Editing a minibinder against the thioesterase PaaI

The starting design is a helical minibinder of 91 residues, modelled lying across the strands of its target, hydroxyphenylacetyl-CoA thioesterase PaaI from Methanosarcinales. Every structure and binding effect here is computed, not measured.

Target sequence: MHSLGSPYADLLGMRLIEKREGYAKVEMRVEEEHLNSHGFAHGGLIFSLADSAFAMCCNYGGRQAVAIEVSVQYMAPAVAGDVLTAEAHEVKRTRRLSFCRVEVRKGERLIAAFQSTSFIKE

Starting binder: SEEEEFREILSDLLTTAMQDDDLEIAVMAANTLSNLDLKFDIDLLKNIVARFEAEKDPDKKKLIAMHYRFKEGDKGKRFAEILSEYLKENQ

Predicted starting complex, target first:
């Protein structure tokens, strides 16, 4: 099964490639409807891909963590037809905090870097 | 207030994380404190910058720089560059 279990992720054409504790990889193709007015993949599309991979990674096993800070740096544009991957890593999980990073790539080219710090609900 | 109490809890937790033996965690914690406009210990920040400059594992250094440095240009500034500039201004 390749669904992320999210209607939003399905709408955008995301596919779950791998999910394990502390890691998730999500893939999608950039389509014409994902473009901004300049012909590049919308920043919100790229963010949504990274955020979806983060969610798969951080909430593995039904744990509940709420992001308290998220940041993203857009490194390069993507265009229609590009296949993007988002790889999420939970760098560390303490009792009350989870630290995750996500890299969005086209092949080996870094499209965006994404970081999230989450508060773990008891 | 409840908001002030929660911000203090976050500040304490993130300040502890700034002291983590894993440099990536220390950097992430400092970045989170800064982005949330929470106060943090300047000496811990100086320590983190020194640890980054002294880091010998090129893959670890590259990974941290990837998330906290753009490859080039002012718009691509990284957390590590911003930290270094901050310390110079607050000596």
């Amino acid at each position: 099964m390749h669904s992320l279990g999210s209607p939003y992720a399905d709408l955008l054409g995301m596919r779950l490639i791998e999910k394990r504790e502390g890691y998730a990889k999500v893939e999608m193709r950039v389509e014409e409807e994902h473009l901004n007015s300049h012909g590049f993949a919308h920043g919100g599309l790229i963010f949504s891909l990274a955020d979806s991979a983060f969610a798969m990674c951080c909430n593995y096993g039904g744990r509940q963590a709420v992001a308290i800070e998220v940041s993203v740096q857009y490194m390069a544009p993507a265009v229609a037809g590009d296949v993007l991957t988002a790889e999420a890593h939970e760098v560390k999980r303490t009792r009350r905090l989870s630290f995750c990073r996500v890299e969005v790539r086209k092949g080996e080219r870094l499209i965006a870097a994404f970081q999230s710090t989450s508060f773990i609900k008891e | 207030s409840e908001e002030e109490e929660f911000r203090e809890i976050l500040s304490d937790l993130l300040t502890t994380a700034m002291q983590d033996d894993d440099l990536e965690i220390a950097v992430m914690a400092a970045n989170t404190l800064s982005n949330l406009d929470l106060k943090f210990d300047i000496d811990l920040l100086k320590n983190i910058v020194a640890r980054f400059e002294a880091e010998k594992d090129p893959d670890k250094k590259k990974l941290i720089a990837m998330h906290y440095r753009f490859k080039e240009g002012d718009k691509g500034k990284r957390f590590a560059e911003i930290l270094s500039e901050y310390l110079k201004e607050n000596q």

The binder's first helix rests on target Ile68, Leu97, Phe99 and Phe119. Its second runs from target Val91 across Phe99 to Glu69, and its fourth meets target Arg101 and Gln115. Each trial edits the baseline, the best binder so far, which stays in place unless a variant beats it.

Would changing aspartate 21 to lysine hurt the binder's grip? No, predicted binding holds steady. Neither side chain makes lasting contact with the target from this loop, which probably explains why reversing the charge matters so little.

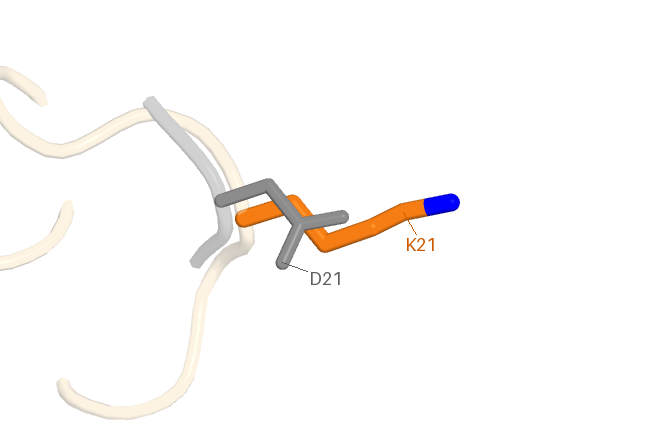
Aspartate 21 to lysine, with the old side chain gray and the new one orange; target residues, blue in the close-ups, are too distant to appear. Dashes in these pictures mark polar contacts in a single prediction; some don't hold up in repeat predictions, and the text doesn't count them.

Would a variant with isoleucine 25 to tryptophan, asparagine 35 to tyrosine and histidine 67 to valine be preferred? No, the baseline is predicted to bind far better. Ile25 sits against target Val91, Lys92 and Phe99, Asn35 hydrogen-bonds to target Glu69, and His67 to target Glu103 and Gln115. The variant finds no reliable placement, so its contacts are unknown and no single edit can be blamed.

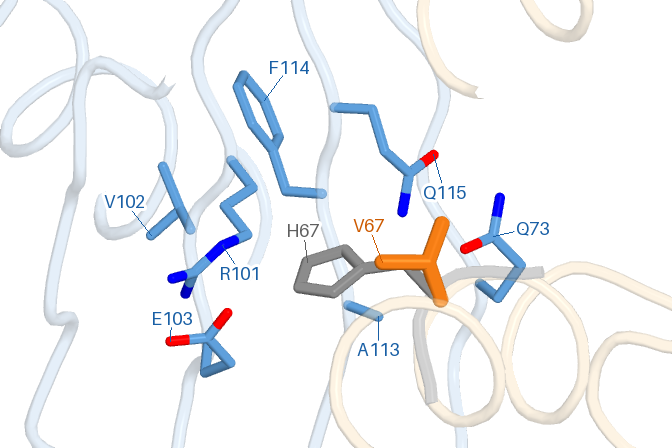
Histidine 67 to valine, laid onto the baseline's pose near target Arg101, Glu103 and Gln115.

Imagine changing leucine 13 to glutamine and glutamate 24 to arginine. How would affinity compare? It is predicted to be lower. In the first helix, Gln13 keeps target Arg96 and Leu97 but loses Phe119. In the second, Arg24 gives up the salt bridge to target Arg101 and only grazes Val91. Lost hydrophobic contact and reversed charge are both plausible causes.

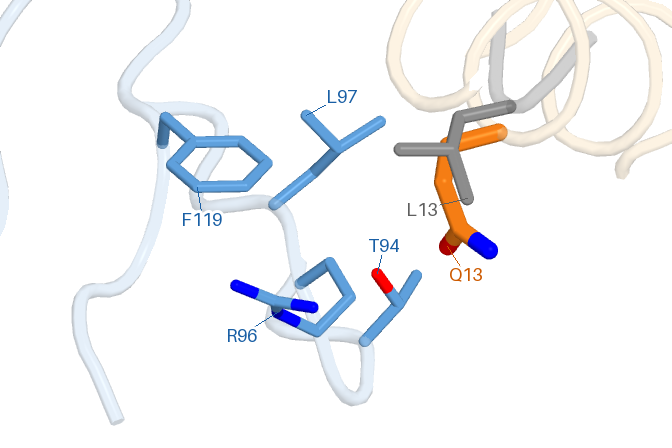
Leucine 13 to glutamine, beside target Arg96, Leu97 and Phe119.

Is aspartate 20 to leucine, with glutamate 24 to alanine, an improvement? No, it is a large predicted step backward, with no dependable pose. Loop residue Asp20 pairs with target Lys92, and Glu24 with target Arg101. Neutral replacements cannot form these salt bridges, which suggests that at least one matters.

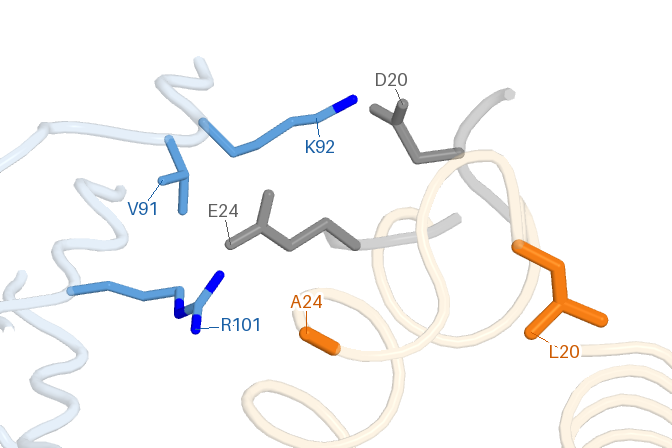
Aspartate 20 to leucine and glutamate 24 to alanine, near target Val91, Lys92 and Arg101.

Leucine 14 to alanine: good idea or bad? Bad, as predicted binding drops. Leu14 reaches from the first helix to target Leu97 and Phe99, whereas alanine only brushes Leu97. The shorter side chain probably leaves this hydrophobic patch underfilled.

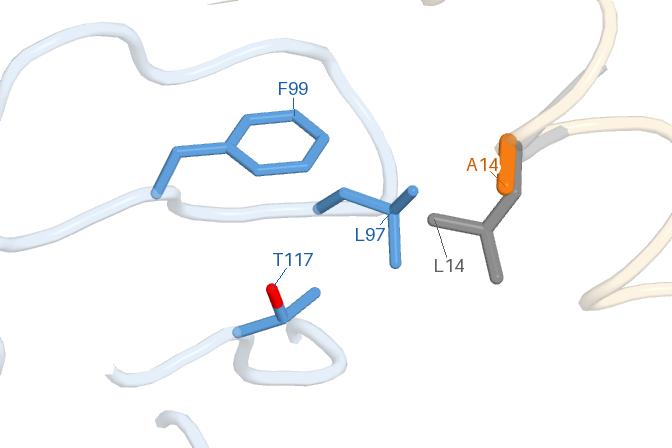
Leucine 14 to alanine, facing target Leu97, Phe99 and Thr117.

Would leucine 10 to glutamine, with leucine 63 to isoleucine, weaken the grip? Yes, predicted binding falls sharply, and the placement becomes uncertain. Leu10 lies against target Ile68 and Phe119, and Leu63, in the fourth helix, against target Arg101. A polar amide on a hydrophobic patch is the likelier culprit, though the edits are not tested apart.

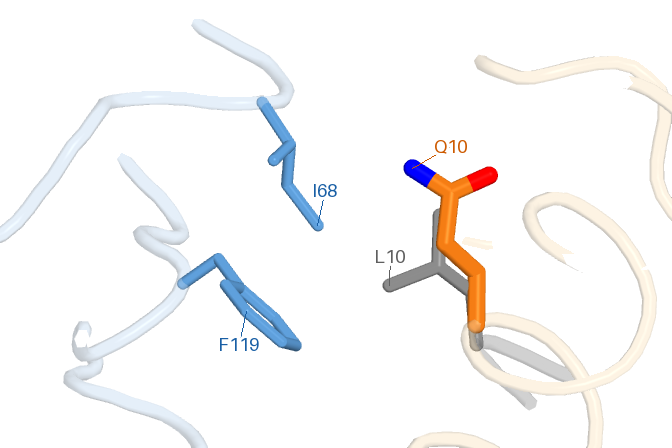
Leucine 10 to glutamine, beside target Ile68 and Phe119.

Would alanine 17 to serine, leucine 63 to arginine and histidine 67 to glutamine together be preferred? Yes, this variant is predicted to bind better and becomes the baseline. Ser17 touches target Phe99 as alanine did. Arg63 still rests on target Arg101, despite their like charges. Gln67 stays against target Gln115 but sheds histidine's other contacts. These changes do not explain the gain, and no one edit can claim it.

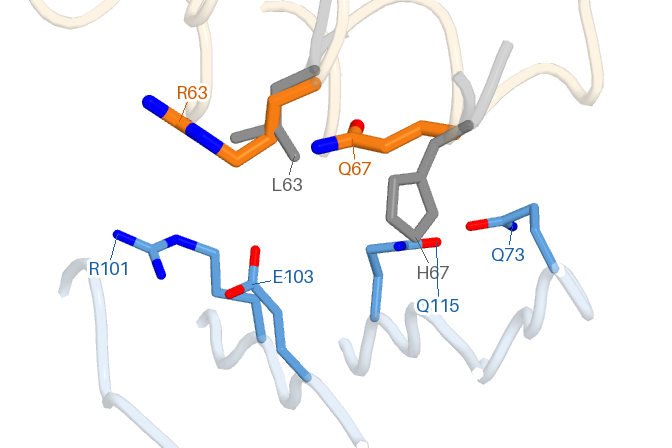
Histidine 67 to glutamine and leucine 63 to arginine, with the old binder laid onto the new pose near target Arg101, Glu103 and Gln115.

Suppose the only edit is methionine 28 to tryptophan. How would affinity compare? It is predicted to be higher, and the edit is kept. From the second helix, Met28 touches target Phe99. Trp28 also spreads over target Val91, Cys100, Arg101 and Gln115, and hydrogen-bonds to Thr117. Its broad ring and NH donor appear to suit this partly hydrophobic, partly polar surface.

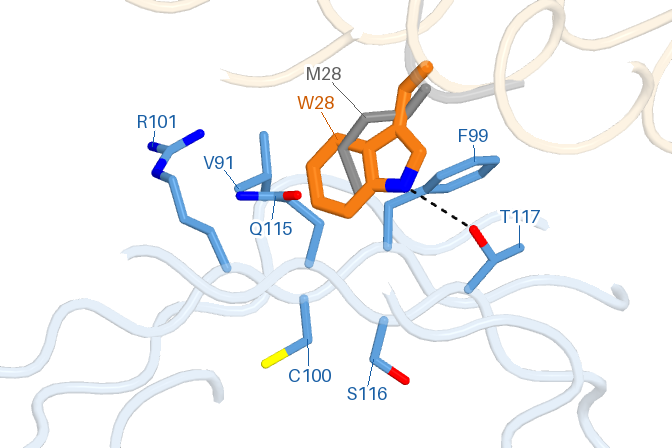
Methionine 28 to tryptophan, among target Val91, Phe99, Arg101, Gln115 and Thr117.

Is the combination of leucine 10 to aspartate, isoleucine 25 to tryptophan and glutamine 67 to serine an improvement? No, it is predicted to be far worse, with no trustworthy pose. In the baseline, Leu10 touches target Ile68, Ile25 fits against target Val91, Lys92 and Phe99, and Gln67 meets target Gln73, Ala113 and Gln115. Burying a charge at 10 or crowding position 25 could each be costly.

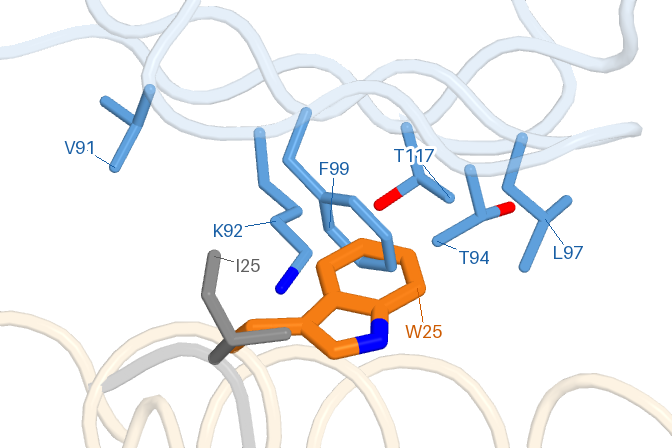
Isoleucine 25 to tryptophan, laid onto the baseline's pose by target Val91, Lys92 and Phe99.

Is serine 17 to leucine good or bad for binding? Neither, as predicted affinity is about level. Leu17 keeps target Phe99 and adds Thr94, but binder Ile25 loses target Val91 and Phe99, and binder Leu13 loses target Phe119. The extra bulk seems merely to trade contacts with its neighbors.

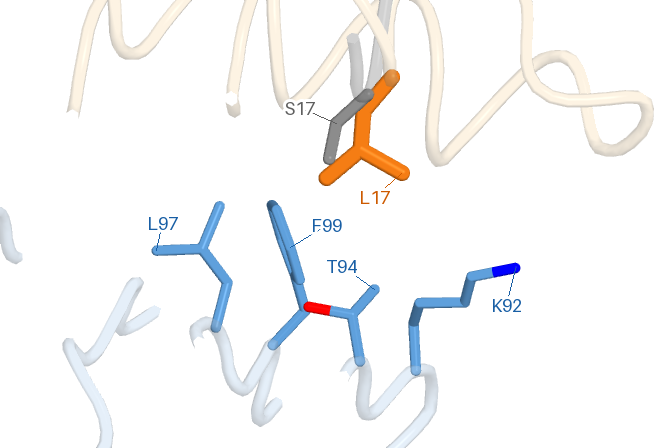
Serine 17 to leucine, near target Thr94, Leu97 and Phe99.

Would lysine 46 to proline, with lysine 71 to threonine, hurt the grip? No, it is predicted to improve it, and both edits carry forward. Position 46 is in the third helix and 71 in a loop, and neither holds the target before or after. Binder Leu36 gains contact with target Ile68. An indirect effect through the binder's shape or charge is possible, but the contacts leave the cause unclear.

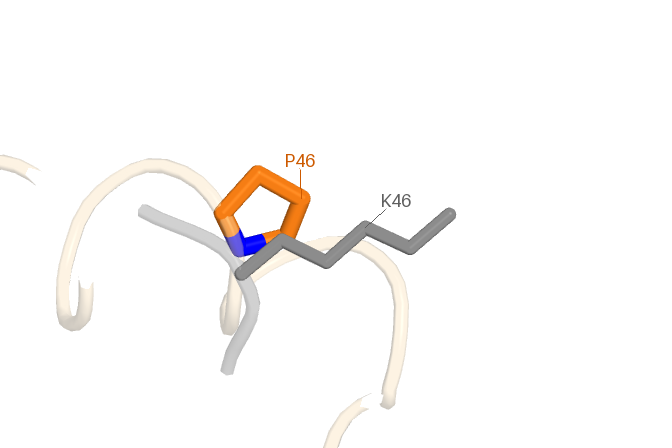
Lysine 46 to proline, with no target residue close enough to draw.

Would phenylalanine 6 to tyrosine, asparagine 35 to histidine and glutamine 67 to glutamate be preferred as a set? No, the baseline is predicted to bind better. Tyr6 keeps target Phe119, and His35 keeps the hydrogen bond to target Glu69. Glu67 retains its bond to target Gln115 and even adds a salt bridge to Arg101. Nothing in these contacts accounts for the decline.

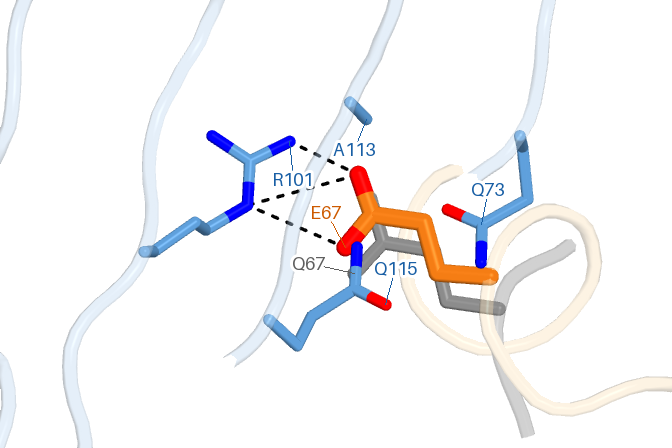
Glutamine 67 to glutamate, among target Gln73, Arg101, Ala113 and Gln115.

Picture a binder that differs only by leucine 14 to tyrosine. How would its affinity compare? It is expected to be lower. Tyr14 keeps target Leu97 and Phe99, reaches Ile68 and hydrogen-bonds to Thr117. Meanwhile, binder Trp28 and Thr32 lose their own bonds to that threonine. With alanine also losing here, leucine seems to be the size that fills the space without disturbing its neighbors.

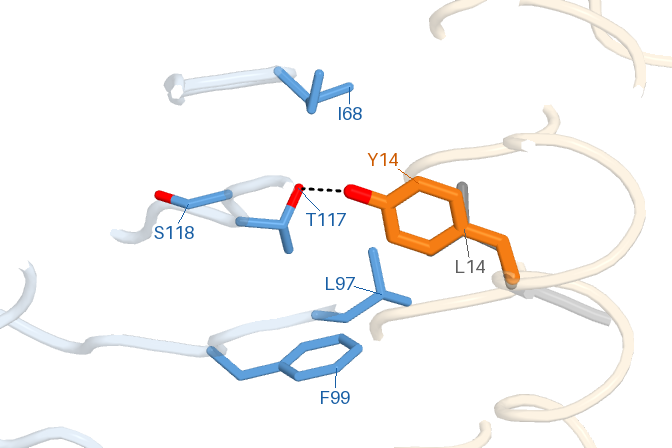
Leucine 14 to tyrosine, beside target Ile68, Leu97, Phe99 and Thr117.

Is methionine 66 to tryptophan an improvement? No, it is a predicted step backward. Met66, in the fourth helix, touches target Met75, and tryptophan adds Gln73. However, binder Arg63 slips off target Arg101, and binder Gln67 no longer nestles against target Gln115. The rigid ring may nudge the helix out of position.

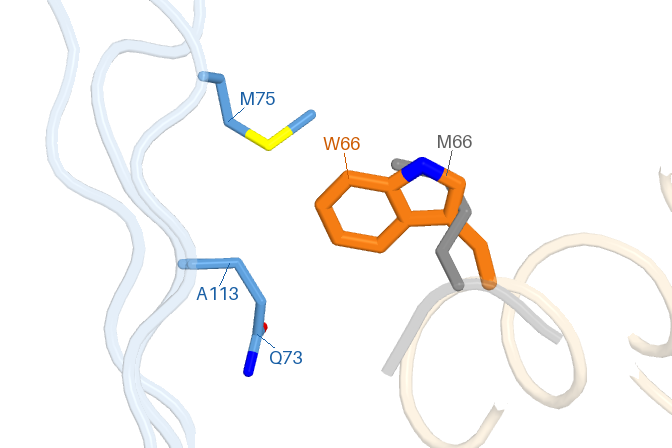
Methionine 66 to tryptophan, near target Gln73, Met75 and Ala113.

Glutamate 24 to tyrosine, with asparagine 35 to histidine: good idea or bad? Bad, since modelled binding drops. Tyr24 lies against target Val91 and Arg101, replacing the salt bridge to that arginine with a hydrogen bond. His35 preserves the bond to target Glu69. The lost charge pair would fit the earlier results at 24, but His35 also appears in another losing variant and may contribute.

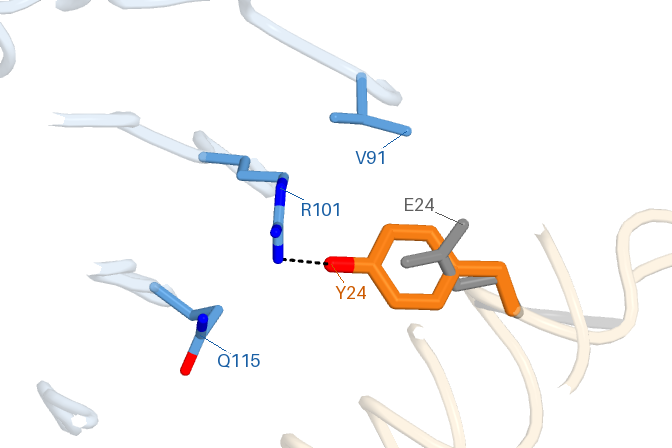
Glutamate 24 to tyrosine, by target Val91, Arg101 and Gln115.

Would isoleucine 25 to glycine hurt the grip? Yes, predicted binding weakens greatly, and no convincing pose remains. Glycine removes the side chain that fits against target Val91, Lys92 and Phe99, and it may also loosen the second helix. As a lone edit, it shows that the prediction depends heavily on this position.

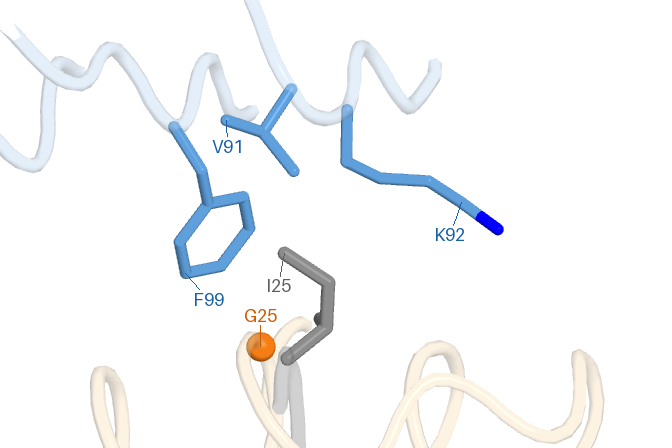
Isoleucine 25 to glycine, laid onto the baseline's pose by target Val91, Lys92 and Phe99.

Would isoleucine 25 to glutamine, with threonine 32 to lysine, be preferred? No, the baseline is predicted to bind far better, and the variant cannot be placed reliably. Glutamine brings a polar group to isoleucine's largely hydrophobic site. Lysine replaces a compact residue that touches target Glu69 and hydrogen-bonds to Thr117. Either could be responsible.

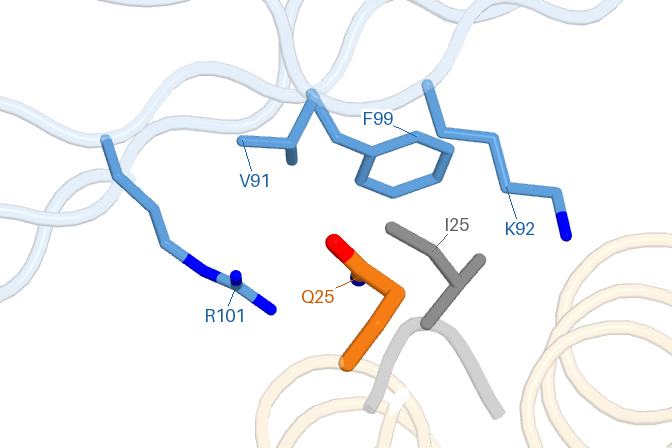
Isoleucine 25 to glutamine, near target Val91, Lys92, Phe99 and Arg101.

The best design overall carries Ser17, Trp28, Pro46, Arg63, Gln67 and Thr71. It is predicted to bind far better than the start, with a confidently modelled interface.

Final binder: SEEEEFREILSDLLTTSMQDDDLEIAVWAANTLSNLDLKFDIDLLPNIVARFEAEKDPDKKKRIAMQYRFTEGDKGKRFAEILSEYLKENQ

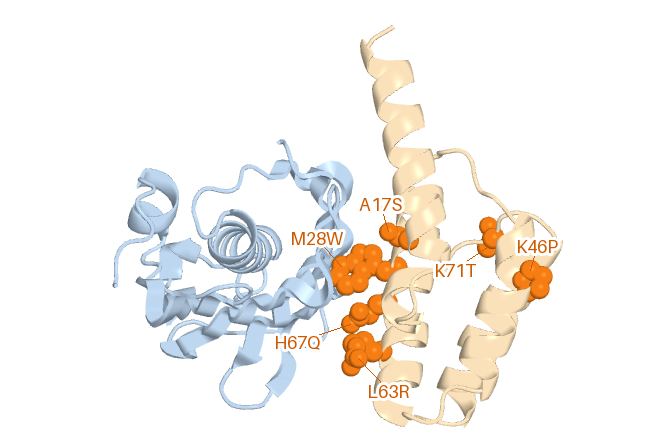
The final complex, with the target pale blue, the binder pale orange and the side chains that differ from the start as orange spheres.

On this target, the predictions favor close hydrophobic cover of Ile68, Val91, Leu97, Phe99 and Phe119, supplied by binder Phe6, Leu10, Leu13, Leu14 and Ile25. The clearest single-edit evidence supports leucine at 14, isoleucine at 25 and tryptophan at 28, whose ring spans the strands and bonds to target Thr117.

Around that core, they favor acids at binder positions 20 and 24, facing target Lys92 and Arg101, and compact polar residues at 32 and 35, facing target Thr117 and Glu69, although these positions change only alongside others. Arg63 and Gln67 suit the fourth helix as part of a group, while positions 17 and 21 show some tolerance.

The predictions argue against polar or charged replacements at binder positions 10, 13 and 25, against shrinking 14 or 25, and against bulky rings at 14, 25 or 66. An added contact seems worth little when it displaces those its neighbors already make.